Client: The target is a DUF2288 domain-containing protein from Gammaproteobacteria.

Target sequence: MKNKTDQWHTLHAETASIEWKDLERFFARGNLLRVSSELDLVDAAVEIANDNKPVIEQWIAENRLSAVSNKEALLWSKGDSNLWSVIVLPWILVQQRKGAR

Starting nanobody: QVQLVESGGGLVQPGGSLRLSCAASGFTFDDELLNWVRQPPGKGLEWVSAINYEESSTYYADSVEGRFTIIRDNDKKMVYLQMTSLKTEDTAVYYCARVGDEPWADLEPQFDPEGQGTQVTVSS

Consultant: Nothing here is measured; all structures and outcomes are computed predictions.

Client: Which direction does affinity move with P103I?

Consultant: Upward, in the prediction. Binder Pro103 touches only target Ile60, whereas isoleucine also reaches Leu33, Leu65, Ser66 and Ala67. Binder Trp104 loses several contacts, but filling this largely hydrophobic patch apparently outweighs that. This variant becomes the incumbent, the design that further replacements build on.

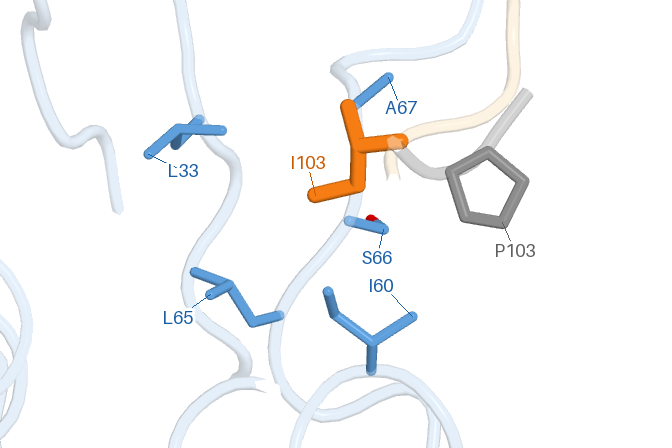
P103I, with the old side chain gray, the new one orange, and target Leu33, Ile60, Leu65, Ser66 and Ala67 blue. The close-ups each come from a single predicted structure, whose polar contacts are dashed; the text goes by what most predictions agree on, which may be fewer bonds.

Client: Does D31L favour or disfavour binding?

Consultant: It is predicted to do neither. Leucine rests against target Leu74 just as aspartate does, and the incumbent stays.

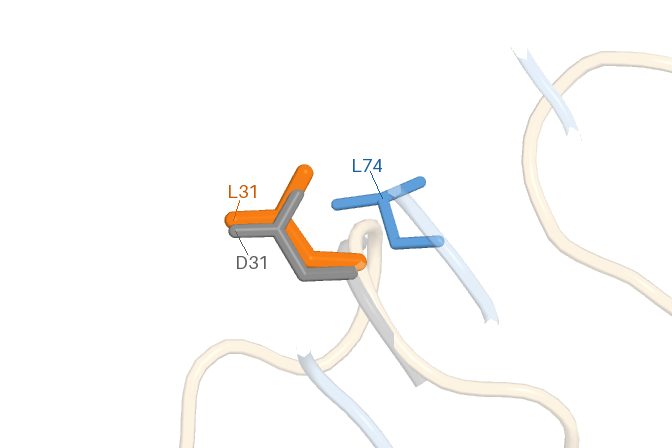
D31L beside target Leu74.

Client: Could Y59E cost the binder some grip?

Consultant: Yes, the modelled grip loosens greatly. Binder Tyr59 hydrogen-bonds to target Glu24 and lies against it and Arg25. Glutamate keeps only the Arg25 contact, and Glu24 probably repels its negative charge.

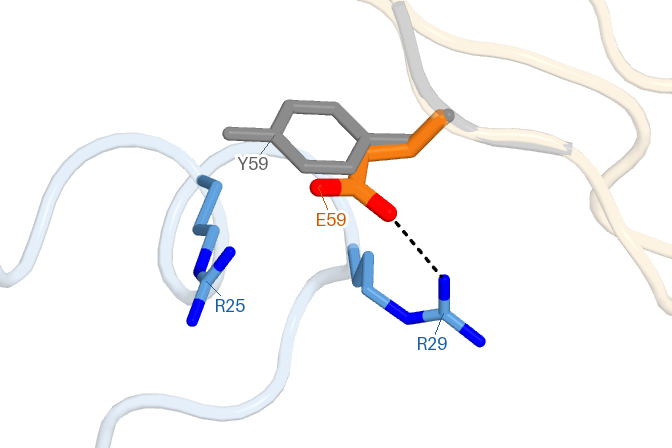
Y59E near target Arg25 and Arg29, with the old binder laid onto the new pose.

Client: Does D31I reduce affinity?

Consultant: No, predicted affinity seems steady. Isoleucine also meets only target Leu74, so a greasier side chain seems to add little here. Binder Asp31 stays.

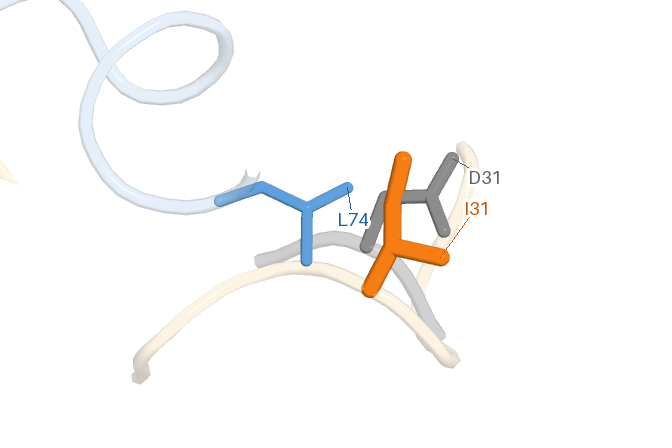
D31I beside target Leu74.

Client: What does V99D do to affinity?

Consultant: Reduces it sharply, by prediction. Binder Val99 nestles against target Phe27 and Ala28, while its backbone hydrogen-bonds to Asn70. The variant cannot be placed reliably; burying a charge on that nonpolar surface is the likely problem.

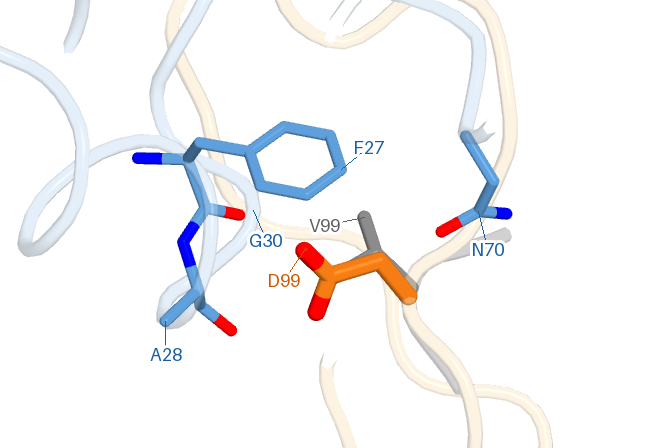
V99D laid onto the earlier pose, near target Phe27, Ala28, Gly30 and Asn70.

Client: Which way does affinity move with D101E+W104S?

Consultant: Upward, as computed, making this the incumbent. The longer Glu101 keeps aspartate's contact with target Ser69 and hydrogen bonds to Asn70, and adds packing against Asn70. Binder residue 104 only grazes target Ile60 either way, while binder Asp106 gains a salt bridge to target Lys53. Neither replacement can be credited alone.

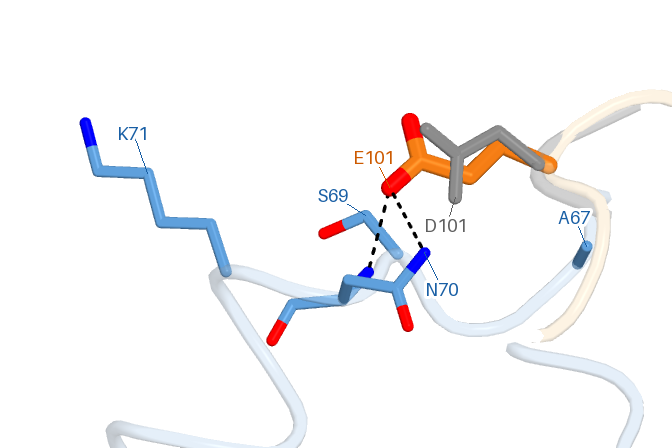
D101E among target Ala67, Ser69, Asn70 and Lys71.

Client: Comment on whether N52K favours or disfavours binding.

Consultant: It strongly disfavours predicted binding. Lysine trades asparagine's hydrogen bond to target Glu24 for a salt bridge, but binder Tyr53 loses its hold on target Leu74 and Ser77. The longer side chain may displace its neighbour.

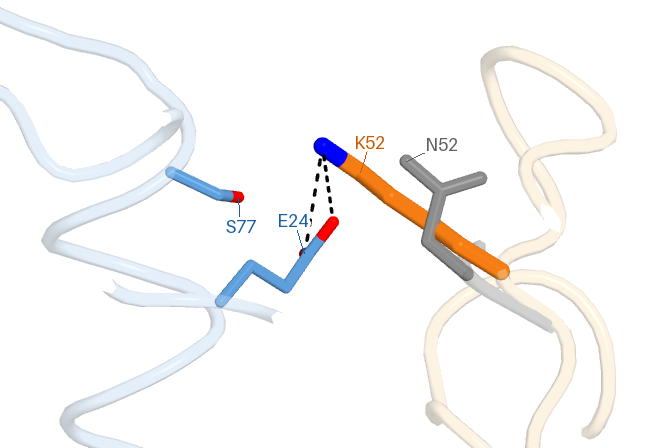
N52K with target Glu24 and Ser77.

Client: Could A50V cost some grip?

Consultant: Yes, the expected grip is far looser. Binder Ala50 only brushes target Ala28. Valine presses against it, but binder Leu33 loses target Glu24 and binder Tyr53 loses target Ser77, suggesting that the bulk wedges the surfaces apart.

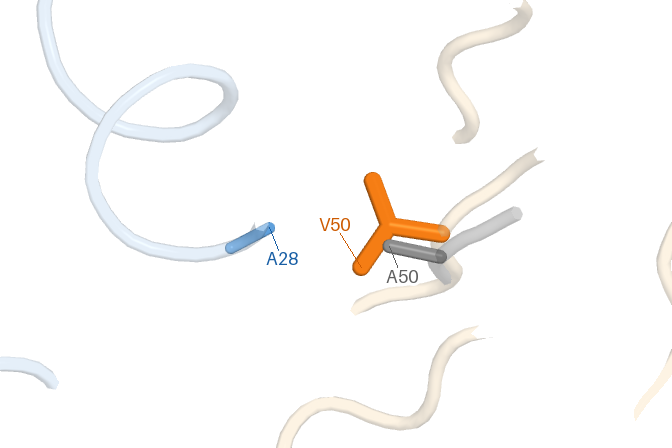
A50V beside target Ala28.

Client: Does S104T reduce affinity?

Consultant: No, computed affinity holds about level. Both side chains scarcely reach target Ile60, so the added methyl presumably has little to do. Serine stays.

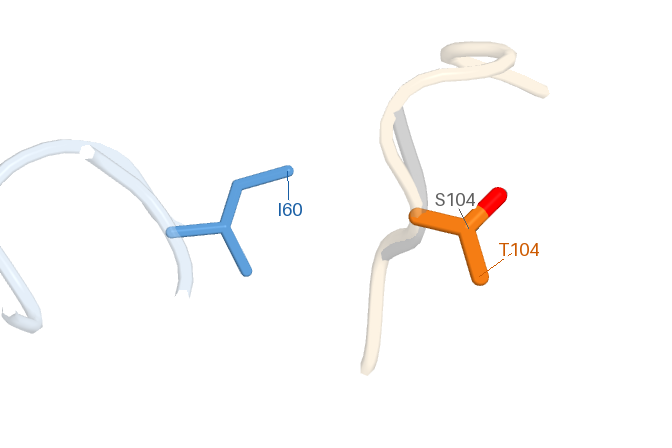
S104T near target Ile60.

Client: A basic question: what does P109Y do to affinity?

Consultant: Reduces it, in the prediction. Tyrosine keeps proline's contacts with target Gly30 and Trp91, adds Leu32 and Ala67, and hydrogen-bonds to the backbones of Leu32 and Val68. Those gains don't explain the decline; perhaps the binder loop needs proline's rigidity.

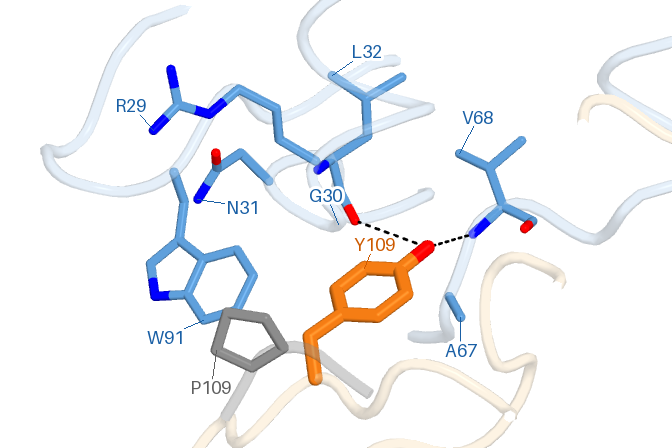
P109Y among target Gly30, Leu32, Ala67, Val68 and Trp91.

Client: Where does affinity go with A105R?

Consultant: Downward, as modelled. Arginine touches target Glu57 as alanine does, forming no salt bridge despite the opposite charges. Binder Tyr53 also loses its hydrogen bond to the backbone of target Leu74, which may contribute.

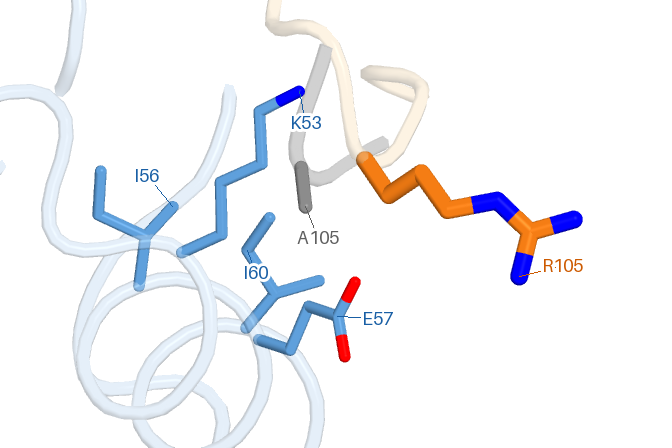
A105R near target Lys53, Ile56, Glu57 and Ile60.

Client: Is E32Q favourable or unfavourable for binding?

Consultant: Neither, by prediction. Binder Glu32 skims target Asn70; the neutral glutamine makes fuller contact without evident benefit, so the incumbent stands.

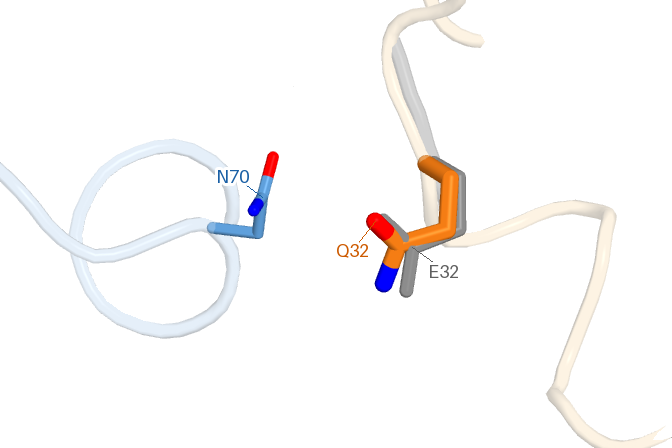
E32Q beside target Asn70.

Client: Could L107I cost the binder some of its grip?

Consultant: Yes, the predicted grip loosens. Both isomers touch target Leu33, Ile48, Ile56 and Trp91, so the contacts offer no explanation. Isoleucine branches nearer the backbone and may fit this hydrophobic pocket less comfortably.

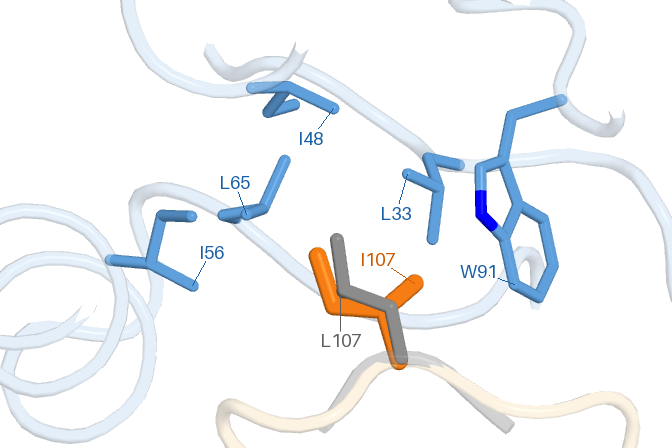
L107I among target Leu33, Ile48, Ile56, Leu65 and Trp91.

Client: Does L33F reduce affinity?

Consultant: Yes, modelled affinity decreases. Phenylalanine covers target Glu24, Phe27 and Ala28 just as binder Leu33 does, but binder Asn52 loses its hydrogen bond to Glu24. The ring may crowd that polar pairing.

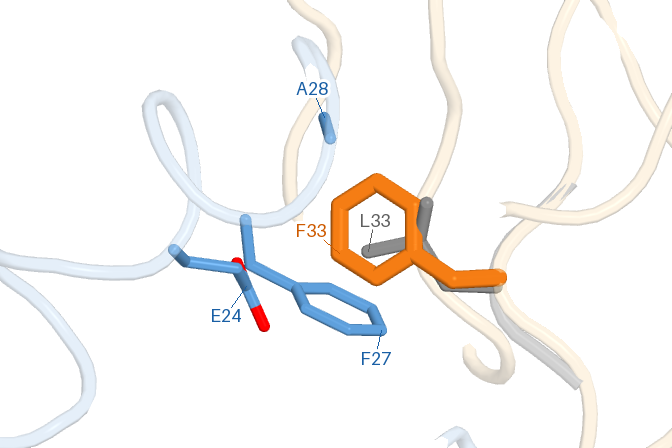
L33F against target Glu24, Phe27 and Ala28.

Client: What does Y59P+V99Y do to affinity?

Consultant: Reduces it greatly, by prediction, leaving no dependable bound arrangement. Proline cannot supply tyrosine's hydrogen bond to target Glu24, and a ring may be too large for valine's place against target Phe27 and Ala28. Either or both could be responsible.

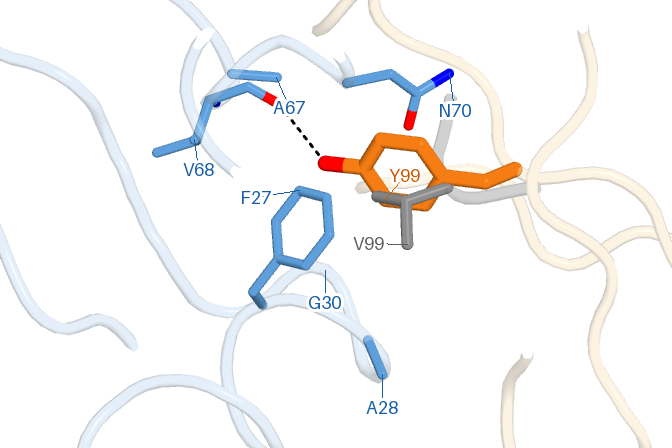
V99Y near target Phe27, Ala28, Gly30, Ala67, Val68 and Asn70.

Client: Which direction does affinity take with E32Y?

Consultant: Upward, as computed, and this becomes the incumbent. Tyrosine lies against target Asn70, which glutamate hardly reaches, and binder Asn35 gains a hydrogen bond to the backbone of target Ala28. Since glutamine also meets Asn70 without benefit, the broad ring or the new bond may make the difference.

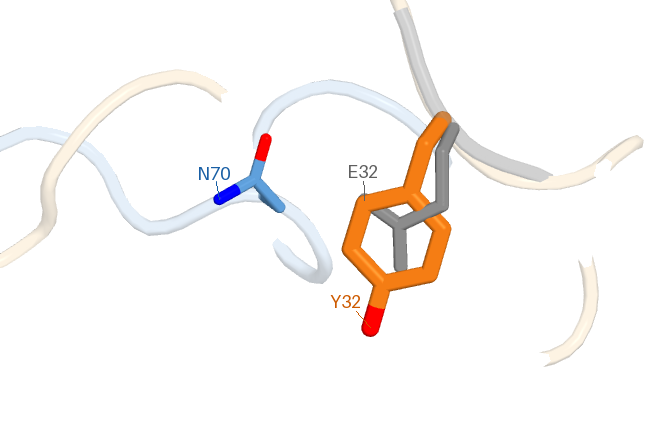
E32Y beside target Asn70.

Client: Comment on whether D31F+E101Y favours or disfavours binding.

Consultant: It disfavours modelled binding. Binder Phe31 simply retains the contact with target Leu74. Binder Tyr101 leaves target Ser69 and Asn70 for Phe27, Gly30, Leu32 and Ala67, bonding to the backbones of Leu32 and Val68. Losing the Asn70 hydrogen bonds is a plausible cause, though neither replacement is tested alone.

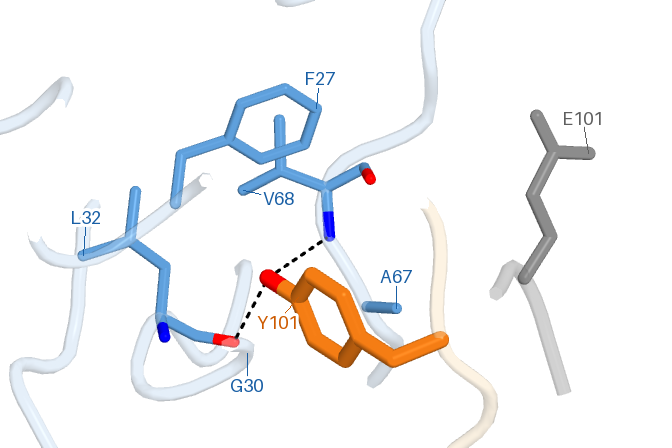
E101Y near target Phe27, Gly30, Leu32, Ala67 and Val68, with the old binder laid onto the new pose.

Client: Could A105Y cost any grip?

Consultant: No, the expected grip stays much as before. Tyrosine, like alanine, meets only target Glu57, while binder Ile103 loses target Leu65. The ring finds no new partner, and the incumbent remains.

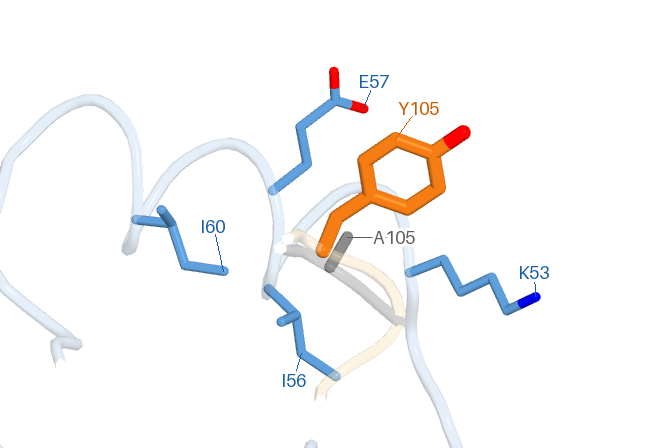
A105Y near target Lys53, Ile56, Glu57 and Ile60.

Client: Which design ranks highest overall?

Consultant: The one carrying E32Y+D101E+P103I+W104S. It is predicted to bind far better than the start, with a confidently modelled interface.

Final sequence: QVQLVESGGGLVQPGGSLRLSCAASGFTFDDYLLNWVRQPPGKGLEWVSAINYEESSTYYADSVEGRFTIIRDNDKKMVYLQMTSLKTEDTAVYYCARVGEEISADLEPQFDPEGQGTQVTVSS

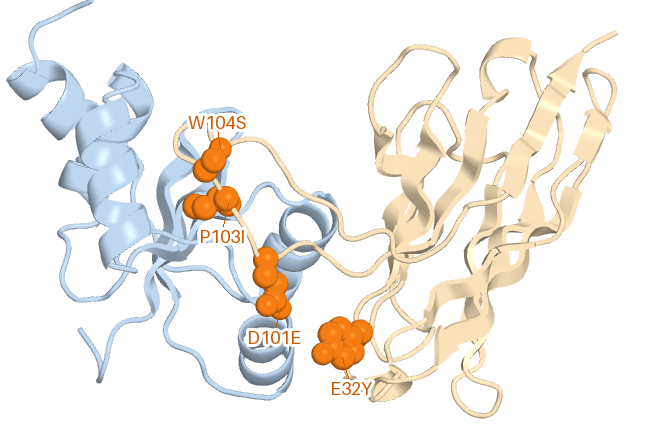
The final complex, with the target pale blue, the binder pale orange and side chains that differ from the start as orange spheres.

Client: What does this target want from a binder?

Consultant: The predictions favour closely fitted aliphatic side chains on its nonpolar patches. Binder Leu33 and Val99 cover target Phe27 and Ala28, while binder Ile103 and Leu107 fill the region around target Leu33, Ile56, Ile60 and Trp91.

Around those, they favour hydrogen bonding: binder Asn52 and Tyr59 as neutral partners for target Glu24, and binder Glu101 for target Asn70, with the ring of binder Tyr32 alongside. The binder also does best with a small alanine at 50 and proline at 109, whereas positions 31 and 104 tolerate some variety.

They disfavour acidic side chains at 59 and 99, long basic ones at 52 and 105, extra bulk at 33 and 50, and isoleucine at 107. A new contact is no assurance of better predicted binding, especially when established ones nearby are lost.